Editing a minibinder against a Rhodobacterales NUDIX protein

The starting design was a helical minibinder of 92 residues that laid its first helix across the target, a NUDIX domain-containing protein from Rhodobacterales. All structures and binding outcomes here were computed, not measured.

Target: MSELTHIWRPRPVIRAVAIGVVWRDDRILVAAVTDDNGHIKGWRPLGGGIEFGETAEAALVREFAEELQAQIKPIRQIAVMQNLFAHQGDRGHEIVFVIESELTTPGLAEAESFILEDSGARVRAAWRPLDEFRSERAELFPDGLLSLL

Starting design: SKQEKGFYQAMDEIYFYMLENPDLVSEEDREELIKNMNKDNKTKEELLEFIDLLKEIAQIFIDSPKVSEENKEYFKEQIELLEEFQEYVKSQ

Co-folded model of the target and the binder:
Amino acid sequence: MSELTHIWRPRPVIRAVAIGVVWRDDRILVAAVTDDNGHIKGWRPLGGGIEFGETAEAALVREFAEELQAQIKPIRQIAVMQNLFAHQGDRGHEIVFVIESELTTPGLAEAESFILEDSGARVRAAWRPLDEFRSERAELFPDGLLSLL
Amino acid sequence: SKQEKGFYQAMDEIYFYMLENPDLVSEEDREELIKNMNKDNKTKEELLEFIDLLKEIAQIFIDSPKVSEENKEYFKEQIELLEEFQEYVKSQ
Repeated sequence: MSELTHIWRPRPVIRAVAIGVVWRDDRILVAAVTDDNGHIKGWRPLGGGIEFGETAEAALVREFAEELQAQIKPIRQIAVMQNLFAHQGDRGHEIVFVIESELTTPGLAEAESFILEDSGARVRAAWRPLDEFRSERAELFPDGLLSLL
Repeated sequence: SKQEKGFYQAMDEIYFYMLENPDLVSEEDREELIKNMNKDNKTKEELLEFIDLLKEIAQIFIDSPKVSEENKEYFKEQIELLEEFQEYVKSQ
């Protein structure tokens, strides 16, 4: 029997990343952030690294297309954040472009929670109401993102 | 509340583990859990029944020879969180 375990450590570099705030009514599309045992620590909007020569919006469109087989339309850049964080004993540093976007493909699951494939790993994904994070029933990453929404 | 946060944690862990390991539960149990995960505005009675379903499914994981001892112990902890929330709900 295989277990879905995603062991990841931030590298000691500053990364430029784009994340997509994708709405469905009062819900946003997020992926689980897990510890080394696969247990959920919290949730984060989907996205990925910005490649050399790429705008944040282009990176986001590419990441959704490549990793999620989904098309999005960027609407507006909400903010640029600094994300200094700790994950499983290592420190990470990101410059995060927060981009409100619309999903233009039908076909991400209609279920509230589902599994996606991302770079060969299984990712726990969900449409979560924003109020869940505001009422502190779960954590939204990066820290500070919730206050921008 | 602390009990409410524990419930949502246990619910997510049980649900996603079931999705990741579809052979562990019957199709009927899977469909019932999915139905409950998607239902808004549960009555108190419906919520208590949902908690019981989550505990039942977690117990299936605990009883399975396909599940590691580490994961069995983890799901015992999730059942404890569900029981704490269940008592909280009954007291309301």

Below, target residues are labelled as such, and all others are the binder's. On helix 1, F16 sat among target I40, W43, S113, F114, I115 and R124. Acidic residues formed salt bridges along the helix: E4 with target R137, D12 with target R128, and E13 and E20 with target R124. K5 paired with target E139, loop residue D40 paired with target R27, and Y74 on helix 4 rested against target H39.

Mutant 1 was M37→N. With this edit in place, the target was predicted to be engaged better than by the starting design. The methionine, on helix 2, had only grazed target E112, whereas the asparagine hydrogen-bonded to target S113. A short amide probably suited this polar patch better than a long hydrophobic chain. The edit was carried forward.

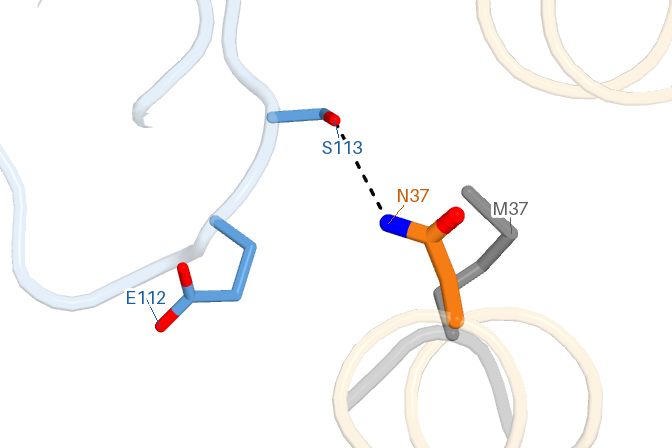
M37→N beside target E112 and S113, with the old side chain gray, the new one orange and target residues blue. These views use one predicted model apiece and draw its polar contacts as dashes; the discussion ignores those that don't recur across predictions.

Mutant 2 was K5→R/N38→D/Y74→F. Judged against the best design so far, its modelled hold on the target was firmer. R5 kept the salt bridge to target E139, lay against that residue and added a hydrogen bond to the backbone of target E136. D38 lost the asparagine's contact with target E112, and F74 stayed against target H39. Y8 traded a hydrogen bond to target R137 for contact with target E132. Arginine's broader hydrogen-bonding group may have helped, but no edit was isolated. All three were kept.

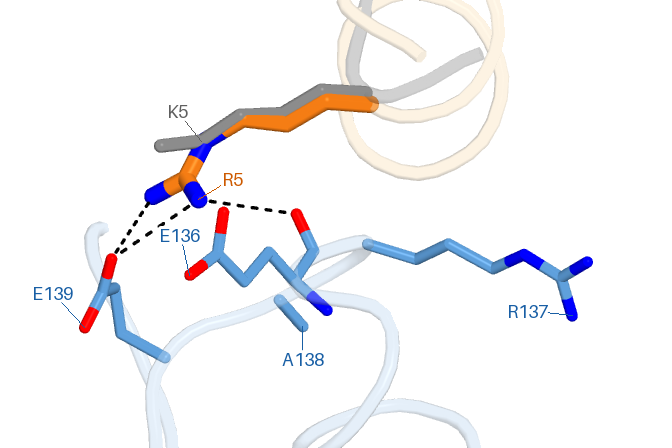
K5→R with target E136, R137, A138 and E139.

Logged E4→R/E13→A/F16→W as mutant 3. Predicted affinity for the target: greatly worsened. No reliable bound arrangement emerged, so there were no new contacts to read. The edits removed the acidic partners of target R137 and R124 and enlarged a ring already surrounded by target residues, and any of these changes could have hurt. The mutant was dropped.

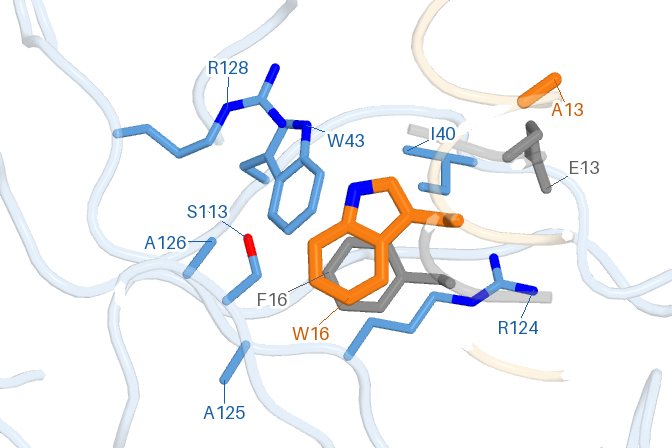
F16→W and E13→A near target I40, W43, S113 and R124.

Mutant 4 was E4→K/R5→K/E13→D/F74→Y. Next to the best design so far, it was predicted to bind far worse. K4 put a positive charge beside target R137, replacing a salt bridge. K5 still paired with target E139 but lost the backbone bond to target E136. D13, one carbon shorter than glutamate, only brushed target H39, I40 and R124, while Y74 still met target H39. Repulsion and lost reach were both plausible causes, and nothing was kept.

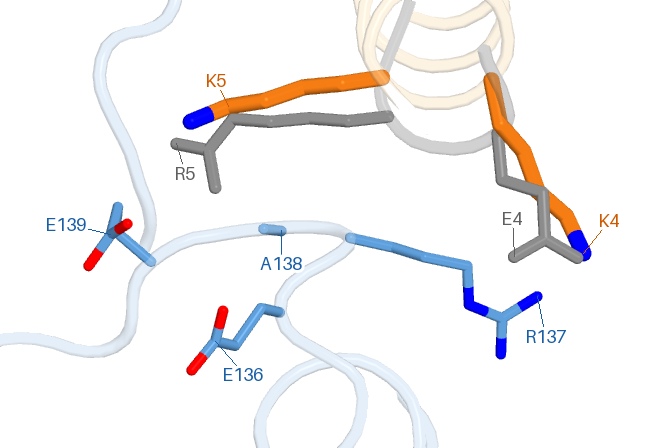
R5→K and E4→K with target E136 through E139.

Mutant 5 was N37→Q/D38→N/I57→V/L81→K. With these edits in place, the target was expected to be engaged about as well as by the best design so far. N37 had by now only a marginal contact with target S113, as did Q37. N38 skimmed target E112, and positions 57 and 81 had no lasting target contact. Y8's contact with target E132 and E20's backbone hydrogen bond to target R122 disappeared without evident net cost. Mutant 2 remained the base.

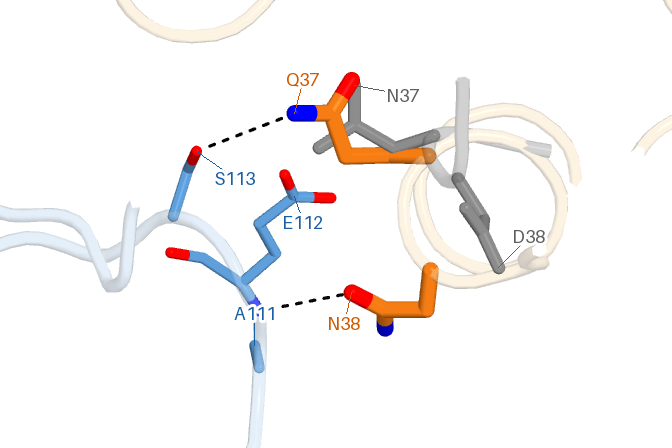
N37→Q and D38→N beside target A111, E112 and S113.

Mutant 6 was R5→L/E13→D/Y15→H. Judged against the best design so far, its computed hold was much looser. L5 leaned on target R137 but could make neither arginine's salt bridge nor its hydrogen bond. D13 kept the bond to the backbone of target I40 while losing glutamate's packing and its bridge to target R124. H15 scarcely reached target S113, where tyrosine had rested. New packing by F16, L19 and E20 apparently did not compensate, and the edits were discarded.

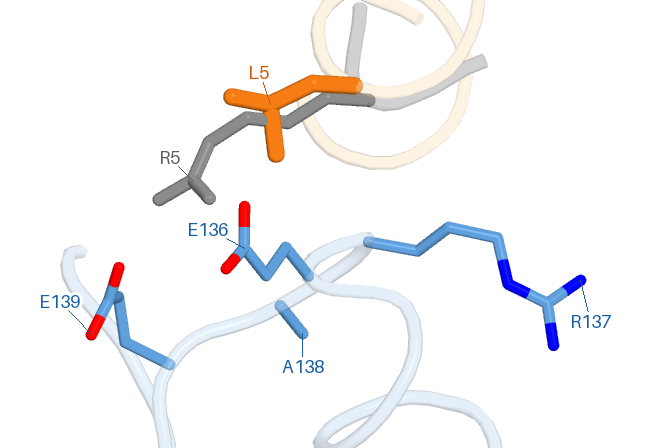
R5→L alongside target E136, R137, A138 and E139.

Logged Q3→E/G6→I/D40→E/F74→Y as mutant 7. Predicted affinity: sharply worsened. Positions 3 and 6 stayed clear of the target, E40 preserved the bridge to target R27, and Y74 remained on target H39, so the edited residues' contacts did not explain the drop. Helix 1 may have shifted, since E4 lost its bridge to target R137 and D12 its contact with target W43, while Y8, F16 and L19 gained contacts. The set was not kept.

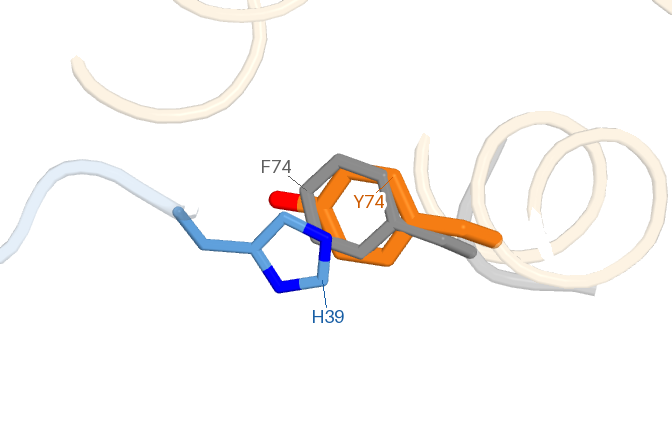
F74→Y next to target H39.

Mutant 8 was K2→E/R5→K/I57→V/I60→T. Next to the best design so far, it was modelled as binding worse. Only position 5 had been in steady contact with the target. Lysine there merely grazed target E136 and R137, without arginine's backbone bond or its bridge to target E139, and D12 came away from target W43. R5→K was the likeliest cause, though indirect effects of the others remained possible. None went forward.

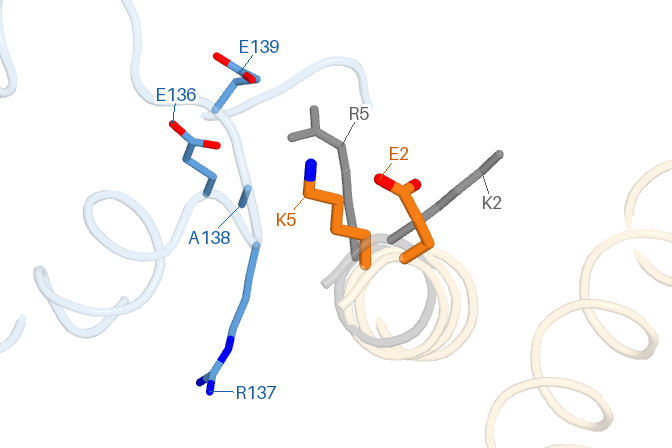
R5→K and K2→E with target E136 through E139.

Mutant 9 was E4→W/R5→K/D12→I. With these edits in place, predicted engagement of the target was far worse than for the best design so far. W4 still lay against target R137 and I12 against target W43, but the salt bridges to target R137 and R128 were gone, and K5 made only glancing contacts. Hydrophobic contact seemed a poor substitute for charge pairing here. The mutant was set aside.

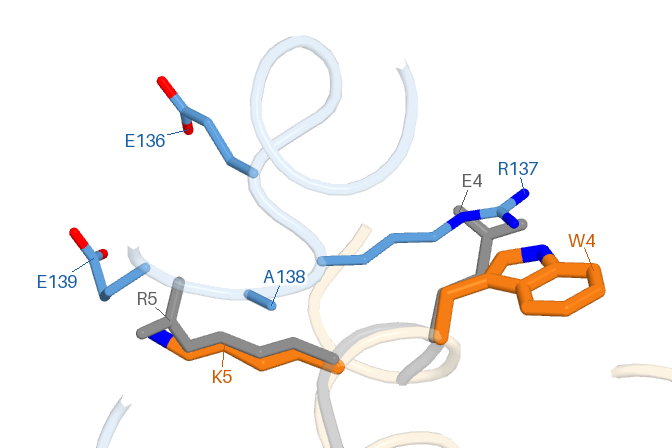
R5→K and E4→W near target E136, R137, A138 and E139.

Mutant 10 was F74→H. Judged against the best design so far, its predicted hold was looser. Histidine lay against target H39 as phenylalanine had, while Y8 lost contact with target E132. Mutant 5 had tolerated that same loss, so the contacts gave no clear explanation. The larger, nonpolar phenyl ring may simply have been a better packing partner for target H39. F74 stayed.

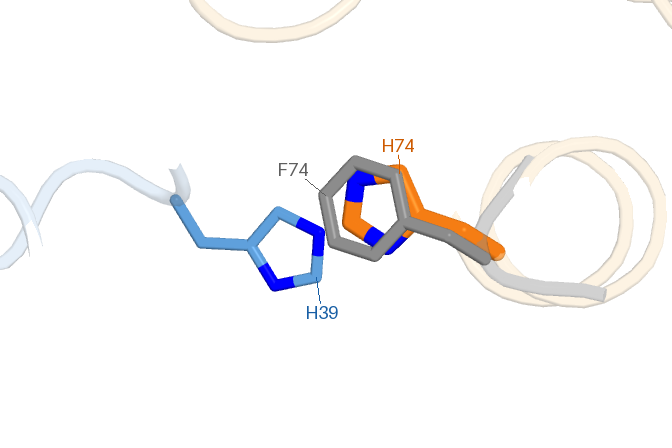
F74→H next to target H39.

Logged E13→D/D40→E/N71→D/F74→Y as mutant 11. Computed affinity: greatly worsened. D13 retained the hydrogen bond to the backbone of target I40 but gave up packing against target H39 and I40 and the bridge to target R124. E40 and Y74 kept their predecessors' partners, and position 71 had none before or after. The shorter reach at position 13 was the most visible defect, although mutant 7 had shared D40→E/F74→Y and also fallen steeply. The edits were dropped.

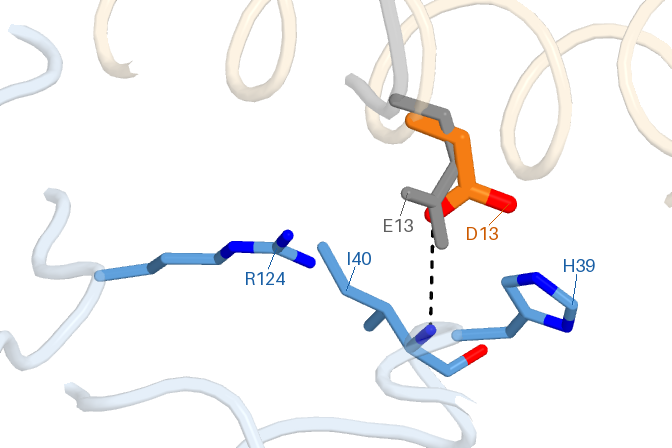
E13→D with target H39, I40 and R124.

Mutant 12 was E4→I/D12→A/F16→W/L19→A. Next to the best design so far, it was expected to bind far worse. It could not be placed on the target with confidence. The edits stripped the acids facing target R137 and R128 and trimmed the leucine that met target I115. As in mutant 3, tryptophan may have been too bulky at position 16, but its effect could not be separated out. Mutant 2 remained the base.

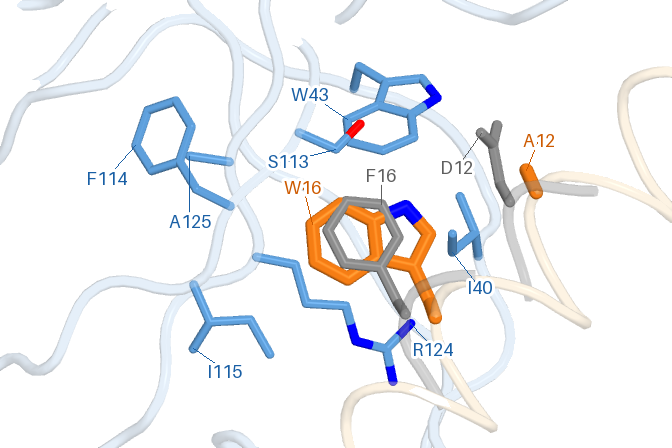
F16→W and D12→A near target I40, W43, I115 and R124.

Mutant 13 was Q3→E/M11→K/D40→R/S91→A. With these edits in place, the target was predicted to be engaged better than by the best design so far. D40 had bridged to target R27, whereas R40 lay against it, despite their like charges, and bridged to target E112. Nearby, D38 gained contact with target A111 and a hydrogen bond to the backbone of target E112, and F16 reached target F114. This rearrangement probably outweighed K11's closeness to positive target R128 and the loss of E13's bridge to target R124. E3 and A91 made no steady contact. No edit could be credited alone, and all four were carried forward.

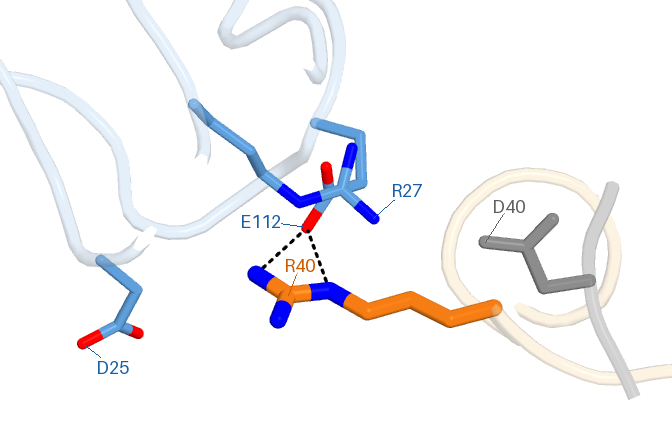
D40→R with target D25, R27 and E112.

Mutant 14 was F16→K/E20→K/D38→V. Judged against the best design so far, its modelled hold was much looser. No dependable complex was obtained. Going by the old contacts, K16 would put a charge against hydrophobic target W43 and I115, K20 would repel target R124, and V38 would forfeit aspartate's hydrogen bond to target E112. Nothing was kept.

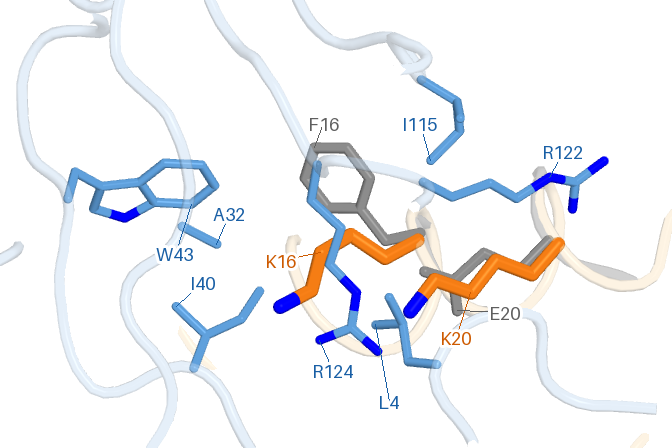
F16→K and E20→K, overlaid on the earlier design's pose, near target W43, I115, R122 and R124.

Logged R5→W/F16→M/D38→N/R40→D as mutant 15. Predicted affinity: steeply worsened. W5 spread over target E136, R137 and A138 without arginine's polar bonds. M16 touched target I40 and stayed by target W43 but lost target F114 and I115. N38 lacked the backbone bond to target E112, and D40 gave up that partner to bridge to target R27 again. The loss was plausibly shared among these sites, and the mutant was dropped.

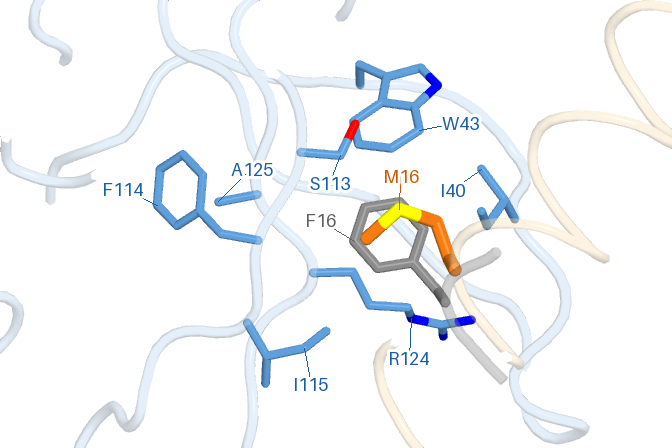
F16→M among target I40, W43, S113, F114, I115 and R124.

Mutant 16 was Y8→N/E13→D/F74→T. Next to the best design so far, it was predicted to bind worse. N8 replaced tyrosine's packing against target E132 and R137 with a hydrogen bond to the latter's backbone. D13 hydrogen-bonded to target H39 and the backbone of target I40 but no longer packed against that isoleucine. T74 still touched target H39. All three side chains were smaller, and the added hydrogen bonds seemingly did not repay the lost bulk. The edits were not kept.

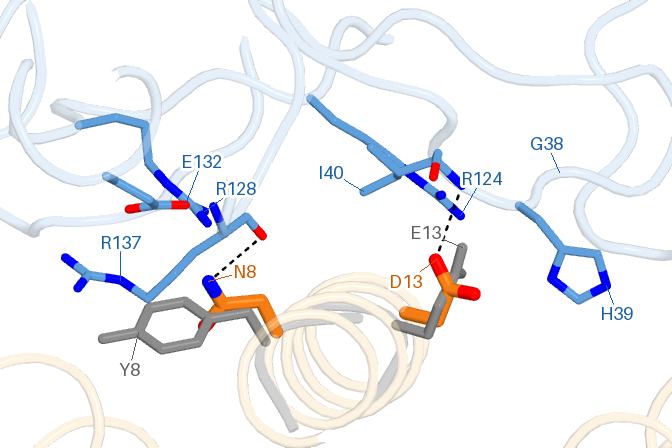
E13→D and Y8→N with target H39, I40, R124, E132 and R137.

The best design overall was mutant 13, predicted to bind far better than the start. It carried Q3→E/K5→R/M11→K/M37→N/N38→D/D40→R/Y74→F/S91→A, and its interface was modelled with confidence.

Final design: SKEERGFYQAKDEIYFYMLENPDLVSEEDREELIKNNDKRNKTKEELLEFIDLLKEIAQIFIDSPKVSEENKEFFKEQIELLEEFQEYVKAQ

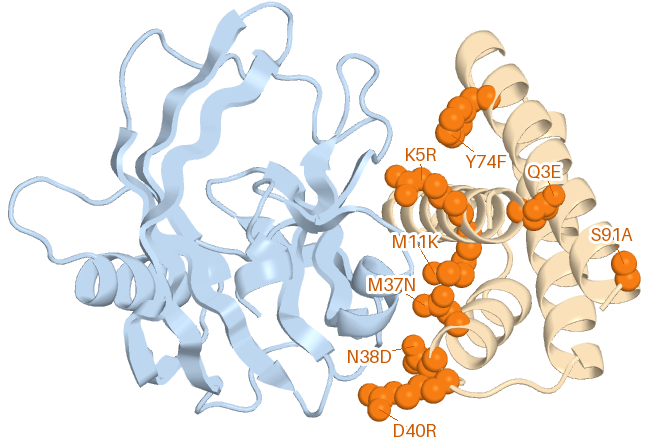
The whole final complex, with the target pale blue, the binder pale orange and side chains that differ from the start as orange spheres.

For this target, the predictions favored a first helix with a hydrophobic center and matched charges around it. The center was phenylalanine at 16 against target W43, F114 and I115, flanked by Y15 and L19, with Y8 covering target E132 and R137 farther along. Acids at 4, 12 and 20 paired with target R137, R128 and R124, respectively. Longer side chains were favored at 5, where arginine reached both target E139 and the backbone of target E136, and at 13, where glutamate lay along target H39 and I40. Beyond helix 1, the predictions favored asparagine over methionine at 37, D38 with R40 around target E112, and phenylalanine at 74 against target H39.

They disfavored mutants that removed or reversed the interface acids of helix 1, shortened E13, replaced R5 or F16, or put a more polar side chain at 74. Only M37→N and F74→H were tested alone, so the other preferences remained inferences from grouped edits.